# A nanobody against L-2-amino-thiazoline-4-carboxylic acid hydrolase

How does a binder grip a surface where greasy side chains lie among histidines, acids and arginines? It has to cover nonpolar atoms without stranding polar groups away from water or a partner. That is the problem at this mostly helical site on L-2-amino-thiazoline-4-carboxylic acid hydrolase from Chloroflexota.

Target sequence: MADPTPDDVTPADTTSVPPRIEDDRRPITLLQQRGIEAEVLIPFIRRLEAEMGRERAHAVAREVIEEIARQQGRHVSEALGRTDIEGFTHVKESWGGAGGDLTIQTLRQDGEQLDFNVVGCRFAEMYRRMGAEDLGFILSCQRDFSLSEGYSTDLHLERTQTIMQGAPYCDFRYRLARQTDVSEDARAAEATEANGDTPPDGKRD

Starting nanobody (VHH): QLQLVESGGGLVQAGGSMRLSCAASRNFDNYVMGWHRQAPGKQRELVAKIFLSLSRYADSVKGRFTISRDNTKNTVYLQMNSLKVEDTAVYYCAAKNLYYPKSYWGQGTQVTVSS

Modelled complex:
């Protein structure tokens, strides 16, 4: 076990503790981490393609990545103690590293919506240089849906294009559903029944 | 991998103030930094946490305690005002990785509030 649990209260009795493994590693950016992962995952998945066919190998990879991202979203929400847009905006700010690995144009940000375009993406450049844009979409871009779902079941991402897929930009459109405005009463059921009349605020979901 | 060293604890009178410091061995931008406390015979509890500009507090300390950070010194602070005897505890600095289930803890610093 690398981590102590939250209940591990081993206060300052350090005289009998074996020397810890020194860690002088500098923080790595998310781009660097994805590159390290890709060096192993790309050849592994290409081997699986040869063994079970492309469609099946990609389906397995997709399923694994989605579950990992969902768990990471839950972890982020628990670590911050938040499920709102403000919290997620700070998480998103951490994706690009200090060196501009993503170039982002924010379009709208409030308590219900977070809309931005990614107009430059060094992740896409990396996978393209590795000849693996198809895997880059699975290993990187598809995480975004499950990450937001894991962070909050009410935070929905709509994204219809990505630079990884050849588009000029990625169109991130996050909506926080009205769960924060609606206790679990019957009005949500009534709104579903009366879809021809509603909703008044034009949510996209 | 991340080392945390607390300082600033000690004895203080009720109603008084004290500032705790937590020096990190490296940049903590990808960590949720926090202060926890444990009184004798009680469970460890969260006091306050901070990620970038977001902070949260336990209800028992809201309005009295302030968490803050200084990125140039890789240090997190807990300013404790209007201290009560109930605040007596060992205070631990913690860092929780935002992306991986990895947490780091300091050795703790004793805060004793006398009436």
């Amino acid at each position: 076990m690398a981590d102590p649990t939250p209940d591990d209260v081993t206060p300052a009795d350090t005289t009998s503790v074996p020397p810890r493994i020194e860690d002088d590693r500098r923080p790595i950016t998310l781009l660097q981490q994805r590159g390290i992962e890709a060096e192993v995952l790309i050849p592994f998945i290409r081997r699986l393609e040869a063994e079970m066919g492309r469609e099946r190998a990609h389906a397995v990879a997709r399923e694994v990545i989605e579950e990992i991202a969902r768990q990471q979203g839950r972890h982020v929400s628990e670590a911050l103690g938040r499920t709102d847009i403000e919290g997620f905006t700070h998480v998103k700010e951490s994706w690009g590293g200090a060196g501009g690995d993503l170039t982002i144009q924010t379009l709208r940000q409030d308590g219900e919506q977070l809309d931005f375009n990614v107009v430059g993406c060094r992740f896409a450049e990396m996978y393209r240089r590795m000849g693996a844009e198809d895997l880059g979409f699975i290993l990187s871009c598809q995480r975004d849906f499950s990450l937001s779902e894991g962070y909050s079941t009410d935070l929905h991402l709509e994204r219809t294009q990505t630079i990884m897929q050849g588009a000029p930009y990625c169109d991130f459109r996050y909506r926080l559903a009205r769960q924060t405005d609606v206790s679990e009463d019957a009005r949500a059921a009534e709104a579903t029944e009366a879809n021809g009349d509603t909703p008044p605020d034009g949510k996209r979901d | 991998q991340l080392q945390l060293v607390e300082s600033g604890g000690g004895l203080v009178q009720a109603g008084g103030s004290m500032r705790l410091s937590c020096a990190a061995s490296r940049n903590f931008d990808n960590y949720v930094m926090g202060w926890h406390r444990q009184a004798p015979g009680k469970q460890r509890e969260l006091v306050a946490k901070i990620f970038l500009s977001l902070s949260r507090y336990a209800d028992s300390v809201k309005g009295r305690f302030t968490i803050s950070r200084d990125n140039t010194k890789n240090t997190v602070y807990l300013q404790m005002n209007s201290l009560k005897v109930e605040d007596t505890a060992v205070y631990y600095c913690a860092a929780k990785n935002l992306y991986y289930p990895k947490s780091y803890w300091g050795q703790g610093t004793q805060v004793t509030v006398s009436s």

Every structure and outcome here is a computational prediction, with no laboratory measurement behind it. Residues are numbered sequentially along each chain, not by an antibody scheme. Each mutant is made from, and compared with, the best nanobody so far, called the template.

## N97->S

Binder N97, in CDR3, hydrogen-bonds through its backbone to target H75. With serine here, predicted affinity falls, and the template keeps N97. The mutant cannot be placed reliably on the target. Serine has the same backbone, so that bond does not explain the loss; perhaps a larger side chain helps shape the loop.

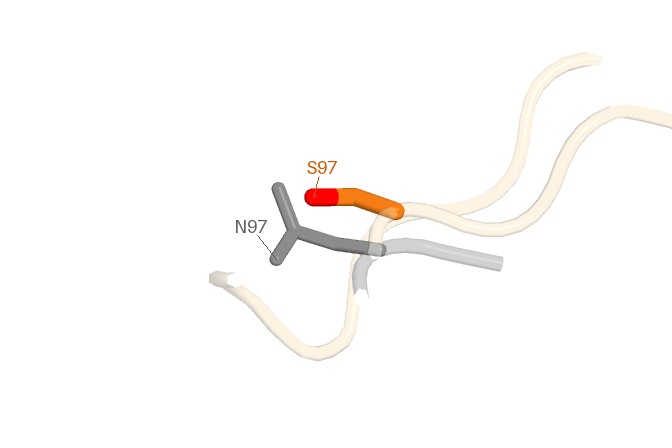
N97->S, with the old side chain gray and the new one orange; target residues, blue in other close-ups, are too distant to appear. Here and below, any dashes link polar atoms that lie close in one sampled model; the text counts only contacts that most of the models share.

## R56->V

In CDR2, binder R56 donates a hydrogen bond to the backbone of target G81. The valine mutant ranks higher and becomes the template. V56 has no steady partner, so the bond appears dispensable. One possible benefit is the removal of a long, positive side chain from beside target R82.

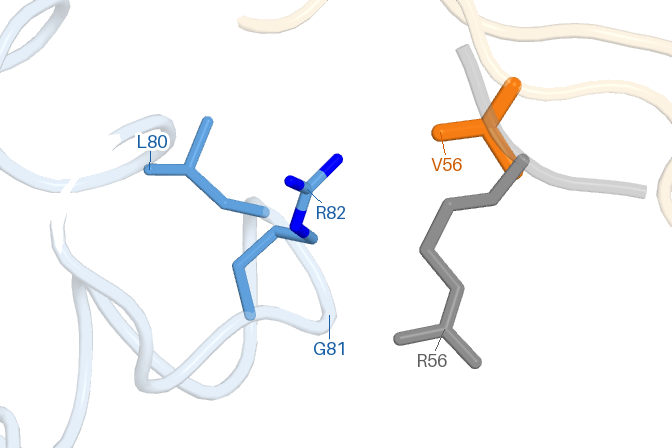
R56->V beside target L80, G81 and R82.

## K49->L

Binder K49, also in CDR2, hydrogen-bonds to the backbone of target A79. Leucine is predicted to be severely damaging, and K49 stays. No dependable binding geometry emerges. Leucine is shorter and has no amine to offer a carbonyl, which suggests that this polar anchor matters.

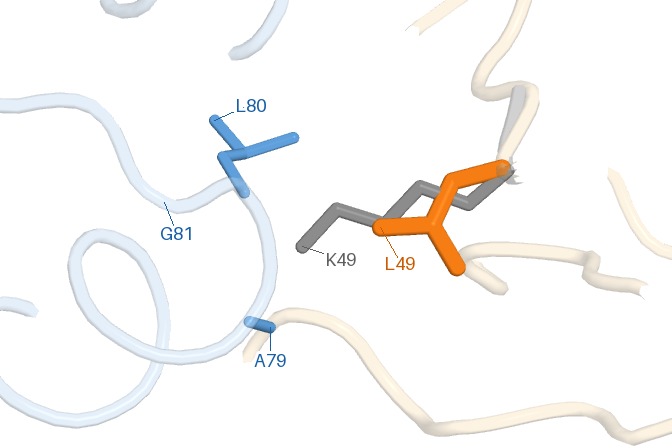
K49->L laid onto the earlier pose, near target A79, L80 and G81.

## P101->R

Binder P101 sits in CDR3 and only grazes target H75. The arginine mutant is expected to be a weaker binder and is set aside. Its position on the target is uncertain. So light a contact explains little, but proline's ring may usefully restrict the loop.

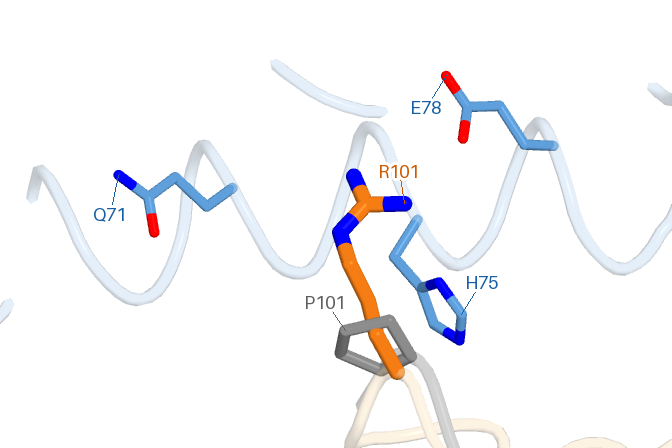
P101->R laid onto the earlier pose, with target Q71, H75 and E78.

## P101->Y

Tyrosine now replaces the same binder proline at the edge of target H75. This mutant ranks lower, leaving the template unchanged. It too lacks a convincing pose. Since neither an aromatic nor a charged side chain stands in for proline, backbone stiffness is a plausible common factor.

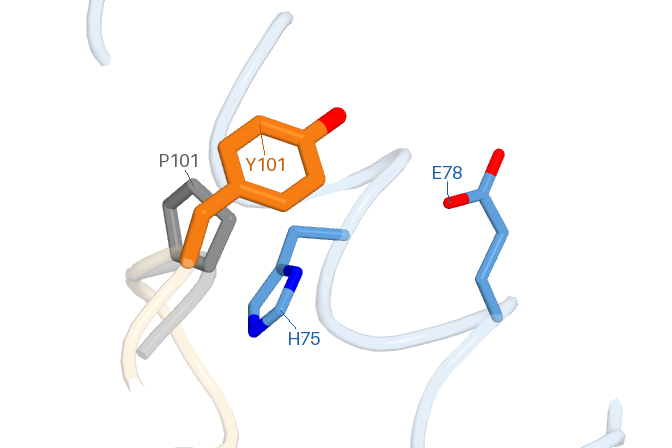
P101->Y laid onto the earlier pose, next to target H75 and E78.

## N30->D/L98->Q/Y99->N

Binder N30, in CDR1, brushes target I28. In CDR3, L98 rests on target V76 and L80, while binder Y99 hydrogen-bonds to target S94. Predicted affinity falls sharply with the three edits, and none is kept. The complex is too uncertain for contacts to be read. Polar glutamine facing a nonpolar patch is a reasonable suspect, though the edits cannot be separated.

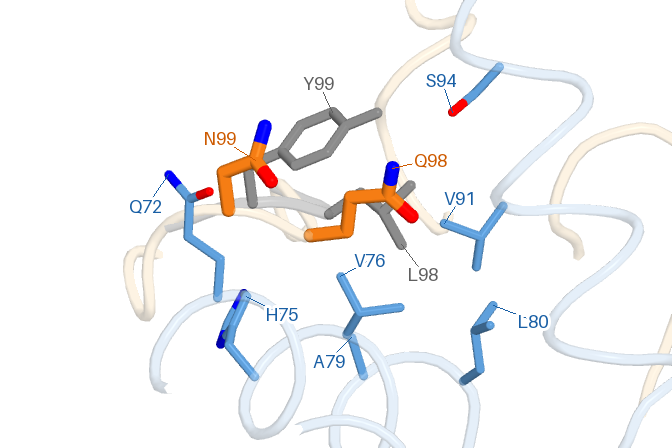
L98->Q/Y99->N laid onto the earlier pose, among target residues including V76, L80 and S94.

## L98->Y

Here binder L98 changes alone, putting tyrosine where leucine meets target V76 and L80. The result is expected to be a much weaker binder, so leucine remains. No trustworthy pose is found. Tyrosine still offers nonpolar surface, but its broad ring and hydroxyl probably fit this patch poorly.

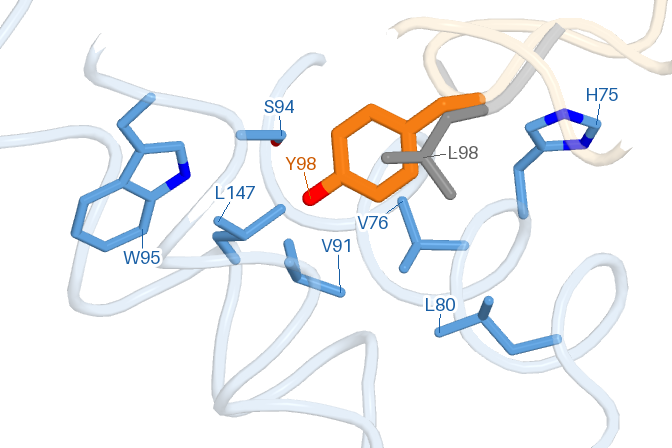
L98->Y laid onto the earlier pose, with target residues including V76, L80, W95 and L147.

## S53->G/L54->V/Y99->F

In CDR2, binder S53 hydrogen-bonds to target H90, and binder L54 lies against target R82 and H90. CDR3's Y99 bonds to target S94. The triple mutant ranks far lower and is dropped. Its placement is unresolved. Two hydroxyls disappear and a packing side chain shortens, and any of these changes could contribute.

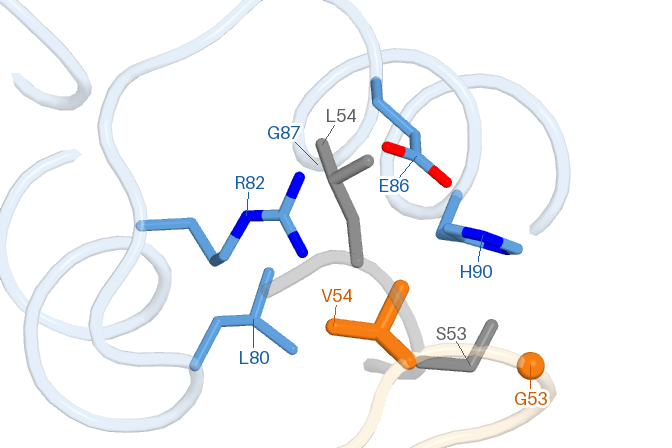
S53->G/L54->V near target L80, R82, E86, G87 and H90.

## N30->E

Glutamate replaces binder N30, which makes only glancing contact with target I28. Predicted affinity rises, and this mutant is the new template. E30 merely skims target P27, but the pose shifts. Binder R26 gains a salt bridge to target D24, while binder K49 and V56 settle against target L80 and R82, respectively. The benefit probably comes from this repositioning more than from any contact of E30 itself.

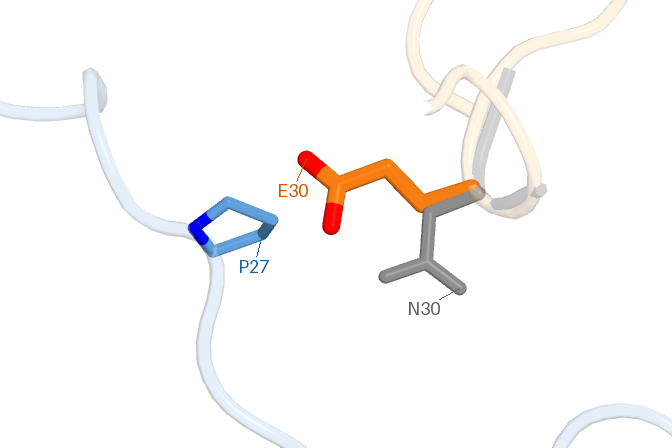
N30->E near target P27, with the old binder laid onto the new pose.

## F51->M/L52->I/Y100->I

Binder F51 and L52, in CDR2, both press against target H90, and F51 also covers target L80. CDR3's Y100 hydrogen-bonds through its backbone to target H75. Together the edits are predicted to be highly damaging, and the template stands. The mutant has no well-defined pose. All three replacements are hydrophobic, so lost shape or aromatic surface may be responsible, though no single edit can be blamed.

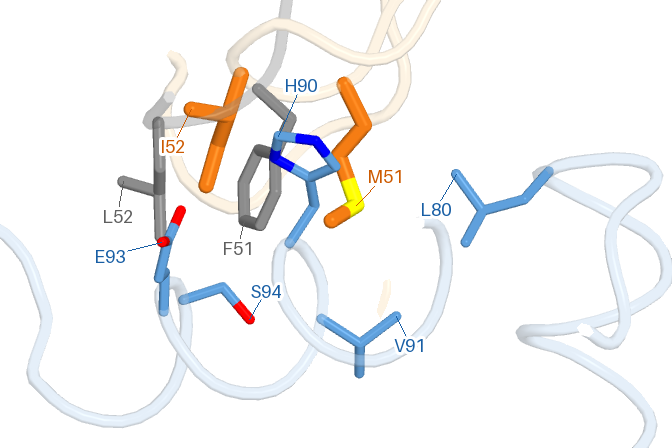
F51->M/L52->I facing target residues including L80, H90 and V91.

## Y100->A

This edit trims binder Y100 to a methyl group, leaving the backbone atoms that bond to target H75. Predicted affinity drops steeply, so tyrosine is retained. The nanobody can no longer be positioned with confidence. The ring likely supports the loop or covers target surface in a way that the backbone bond alone does not reveal.

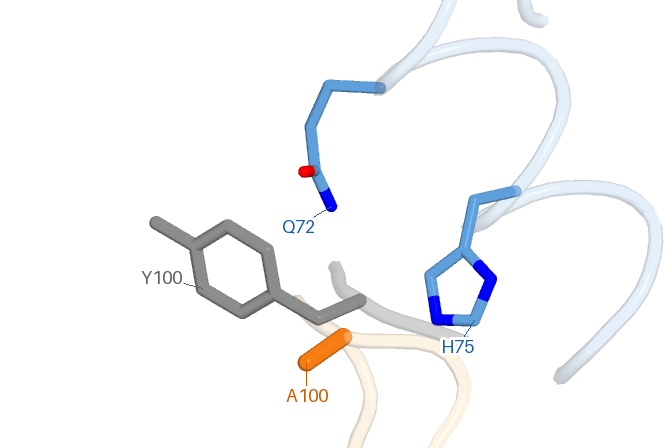
Y100->A beside target Q72 and H75.

## L98->V

Valine shortens binder L98, which nestles against target V76 and L80. The mutant ranks far below the template and is not carried forward. Its binding geometry is unclear. Valine branches closer to the backbone and may fail to reach the patch. Taken with the tyrosine mutant, this suggests a narrow tolerance for size and shape.

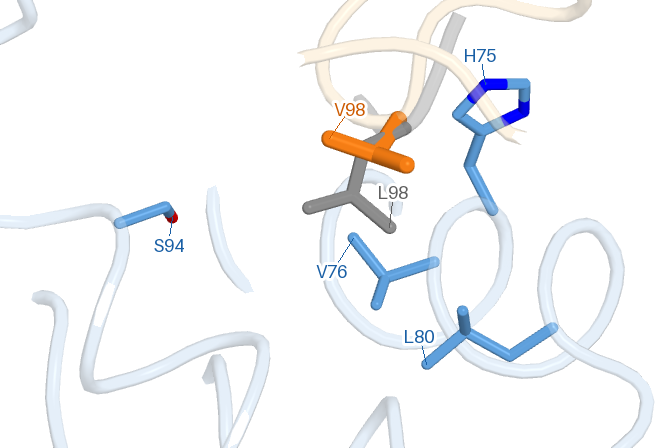
L98->V with target H75, V76, L80 and S94.

## L98->I/P101->K/K102->R

Three CDR3 residues change: L98, seated on target V76 and L80, and P101 and K102, which lightly touch target H75 and R20, respectively. This mutant is expected to be a weaker binder, and the template holds.

In a shifted pose, binder I98 only grazes target Q72, H75, V76 and S94. Binder K101 brushes H75, and R102 finds no lasting partner. Binder R26 loses its salt bridge to target D24, and binder Y99 leaves target V76. Looser packing at position 98 is a plausible cause, but so is the loss of proline.

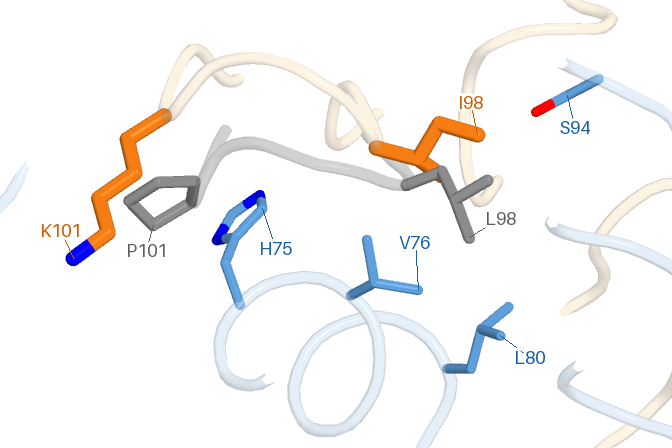
L98->I/P101->K near target H75, V76, L80 and S94.

## P101->R with E30 in place

Arginine again replaces binder P101, still in faint contact with target H75, this time in the template carrying E30. Predicted affinity falls, and proline stays. R101 lies against H75 and forms a salt bridge with target E78. However, the pose moves, separating binder R26 from target D24 and binder Y99 from target V76. The attractive local contacts apparently do not repay the disturbance elsewhere.

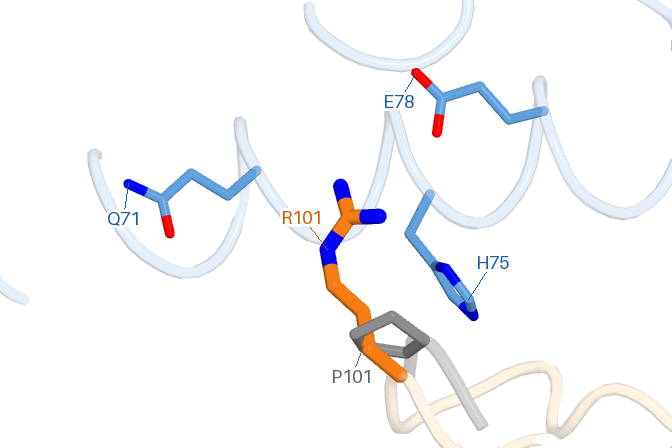
P101->R alongside target Q71, H75 and E78.

## K96->E

This edit reverses the charge of binder K96 in CDR3. The lysine lies against target H75 and A79 in the starting design but has no steady contact in the template. Glutamate is predicted to be advantageous and joins the template.

E96 hydrogen-bonds to target H75 and fits against both H75 and A79. The pose shifts, costing binder R26 its salt bridge to target D24 and binder Y99 its bond to target S94. A carboxylate probably suits the histidine better than lysine does, enough to outweigh those losses.

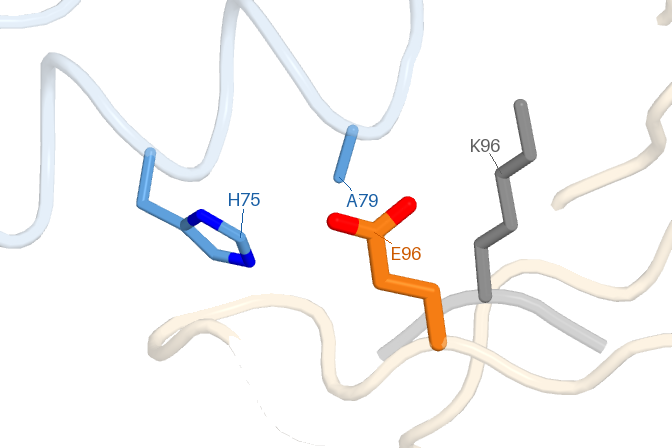
K96->E next to target H75 and A79.

## S55->R/N97->H/K102->V

Binder S55, in CDR2, skims target R82. In CDR3, N97 makes its backbone bond to target H75, and K102 has no stable contact. The mutant is expected to be a stronger binder, and all three edits are carried forward.

R55, H97 and V102 repeat the contact pattern of the residues they replace, but the pose adjusts. Binder K49 gains a bond to the backbone of target E78 and trades packing against target L80 for A79. The backbone of binder L54 now bonds to target H90, while binder P101 eases away from target H75. The gain seems indirect and cannot be assigned to one edit.

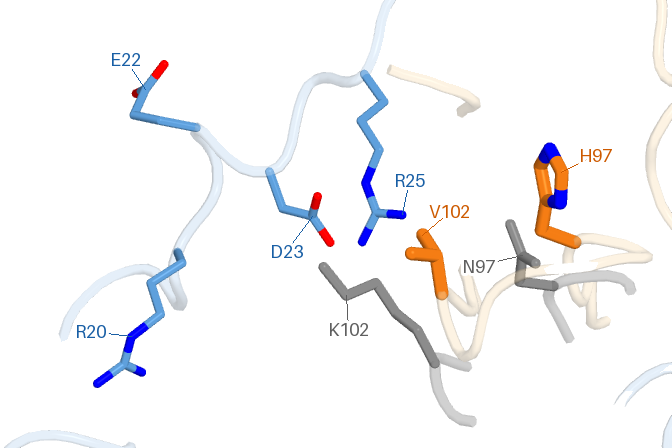
N97->H/K102->V with target R20, E22, D23 and R25.

## N30->E/S55->R/R56->V/K96->E/N97->H/K102->V

The best design of the series carries these six edits. It ranks far higher than the start, and its interface is predicted with confidence.

Final nanobody: QLQLVESGGGLVQAGGSMRLSCAASRNFDEYVMGWHRQAPGKQRELVAKIFLSLRVYADSVKGRFTISRDNTKNTVYLQMNSLKVEDTAVYYCAAEHLYYPVSYWGQGTQVTVSS

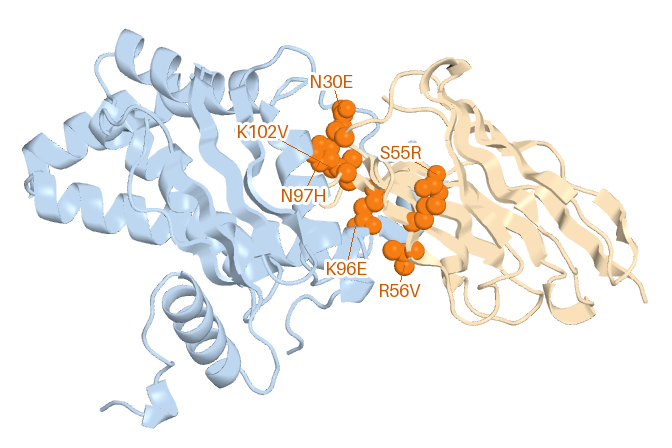
The whole final complex, with the target pale blue, the binder pale orange and side chains that differ from the start as orange spheres.

## What this target wants from a binder

The predictions favor closely fitted nonpolar side chains over target V76, A79 and L80. Leucine at binder position 98 is the clearest case, since both tyrosine and valine rank far lower. Binder V32 and F51 share this surface. Nearby, binder Y99 lies against target V76 and V91 and hydrogen-bonds to target W95 in the final model.

The two target histidines organize much of the rest. Around target H90, the favored CDR2 keeps aromatic F51, leucines at 52 and 54, and the small, polar S53, although these are tested only in groups. Around target H75, the predictions favor glutamate at binder position 96, tyrosine at 100 and proline at 101, with backbone bonds from positions 97 and 100. Binder K49 supplies a long hydrogen-bond donor to the target backbone at E78 and A79. At the margins, glutamate is preferred to asparagine at binder position 30, and valine to arginine at 56.

The binder edits to avoid, by these predictions, are resizing L98, stripping the ring from Y100, putting leucine at 49 or serine at 97, and replacing P101, even for a new salt bridge. Several favored mutants give up a hydrogen bond or act through a shift in pose, so an edit is best judged by its modelled effect on the whole interface.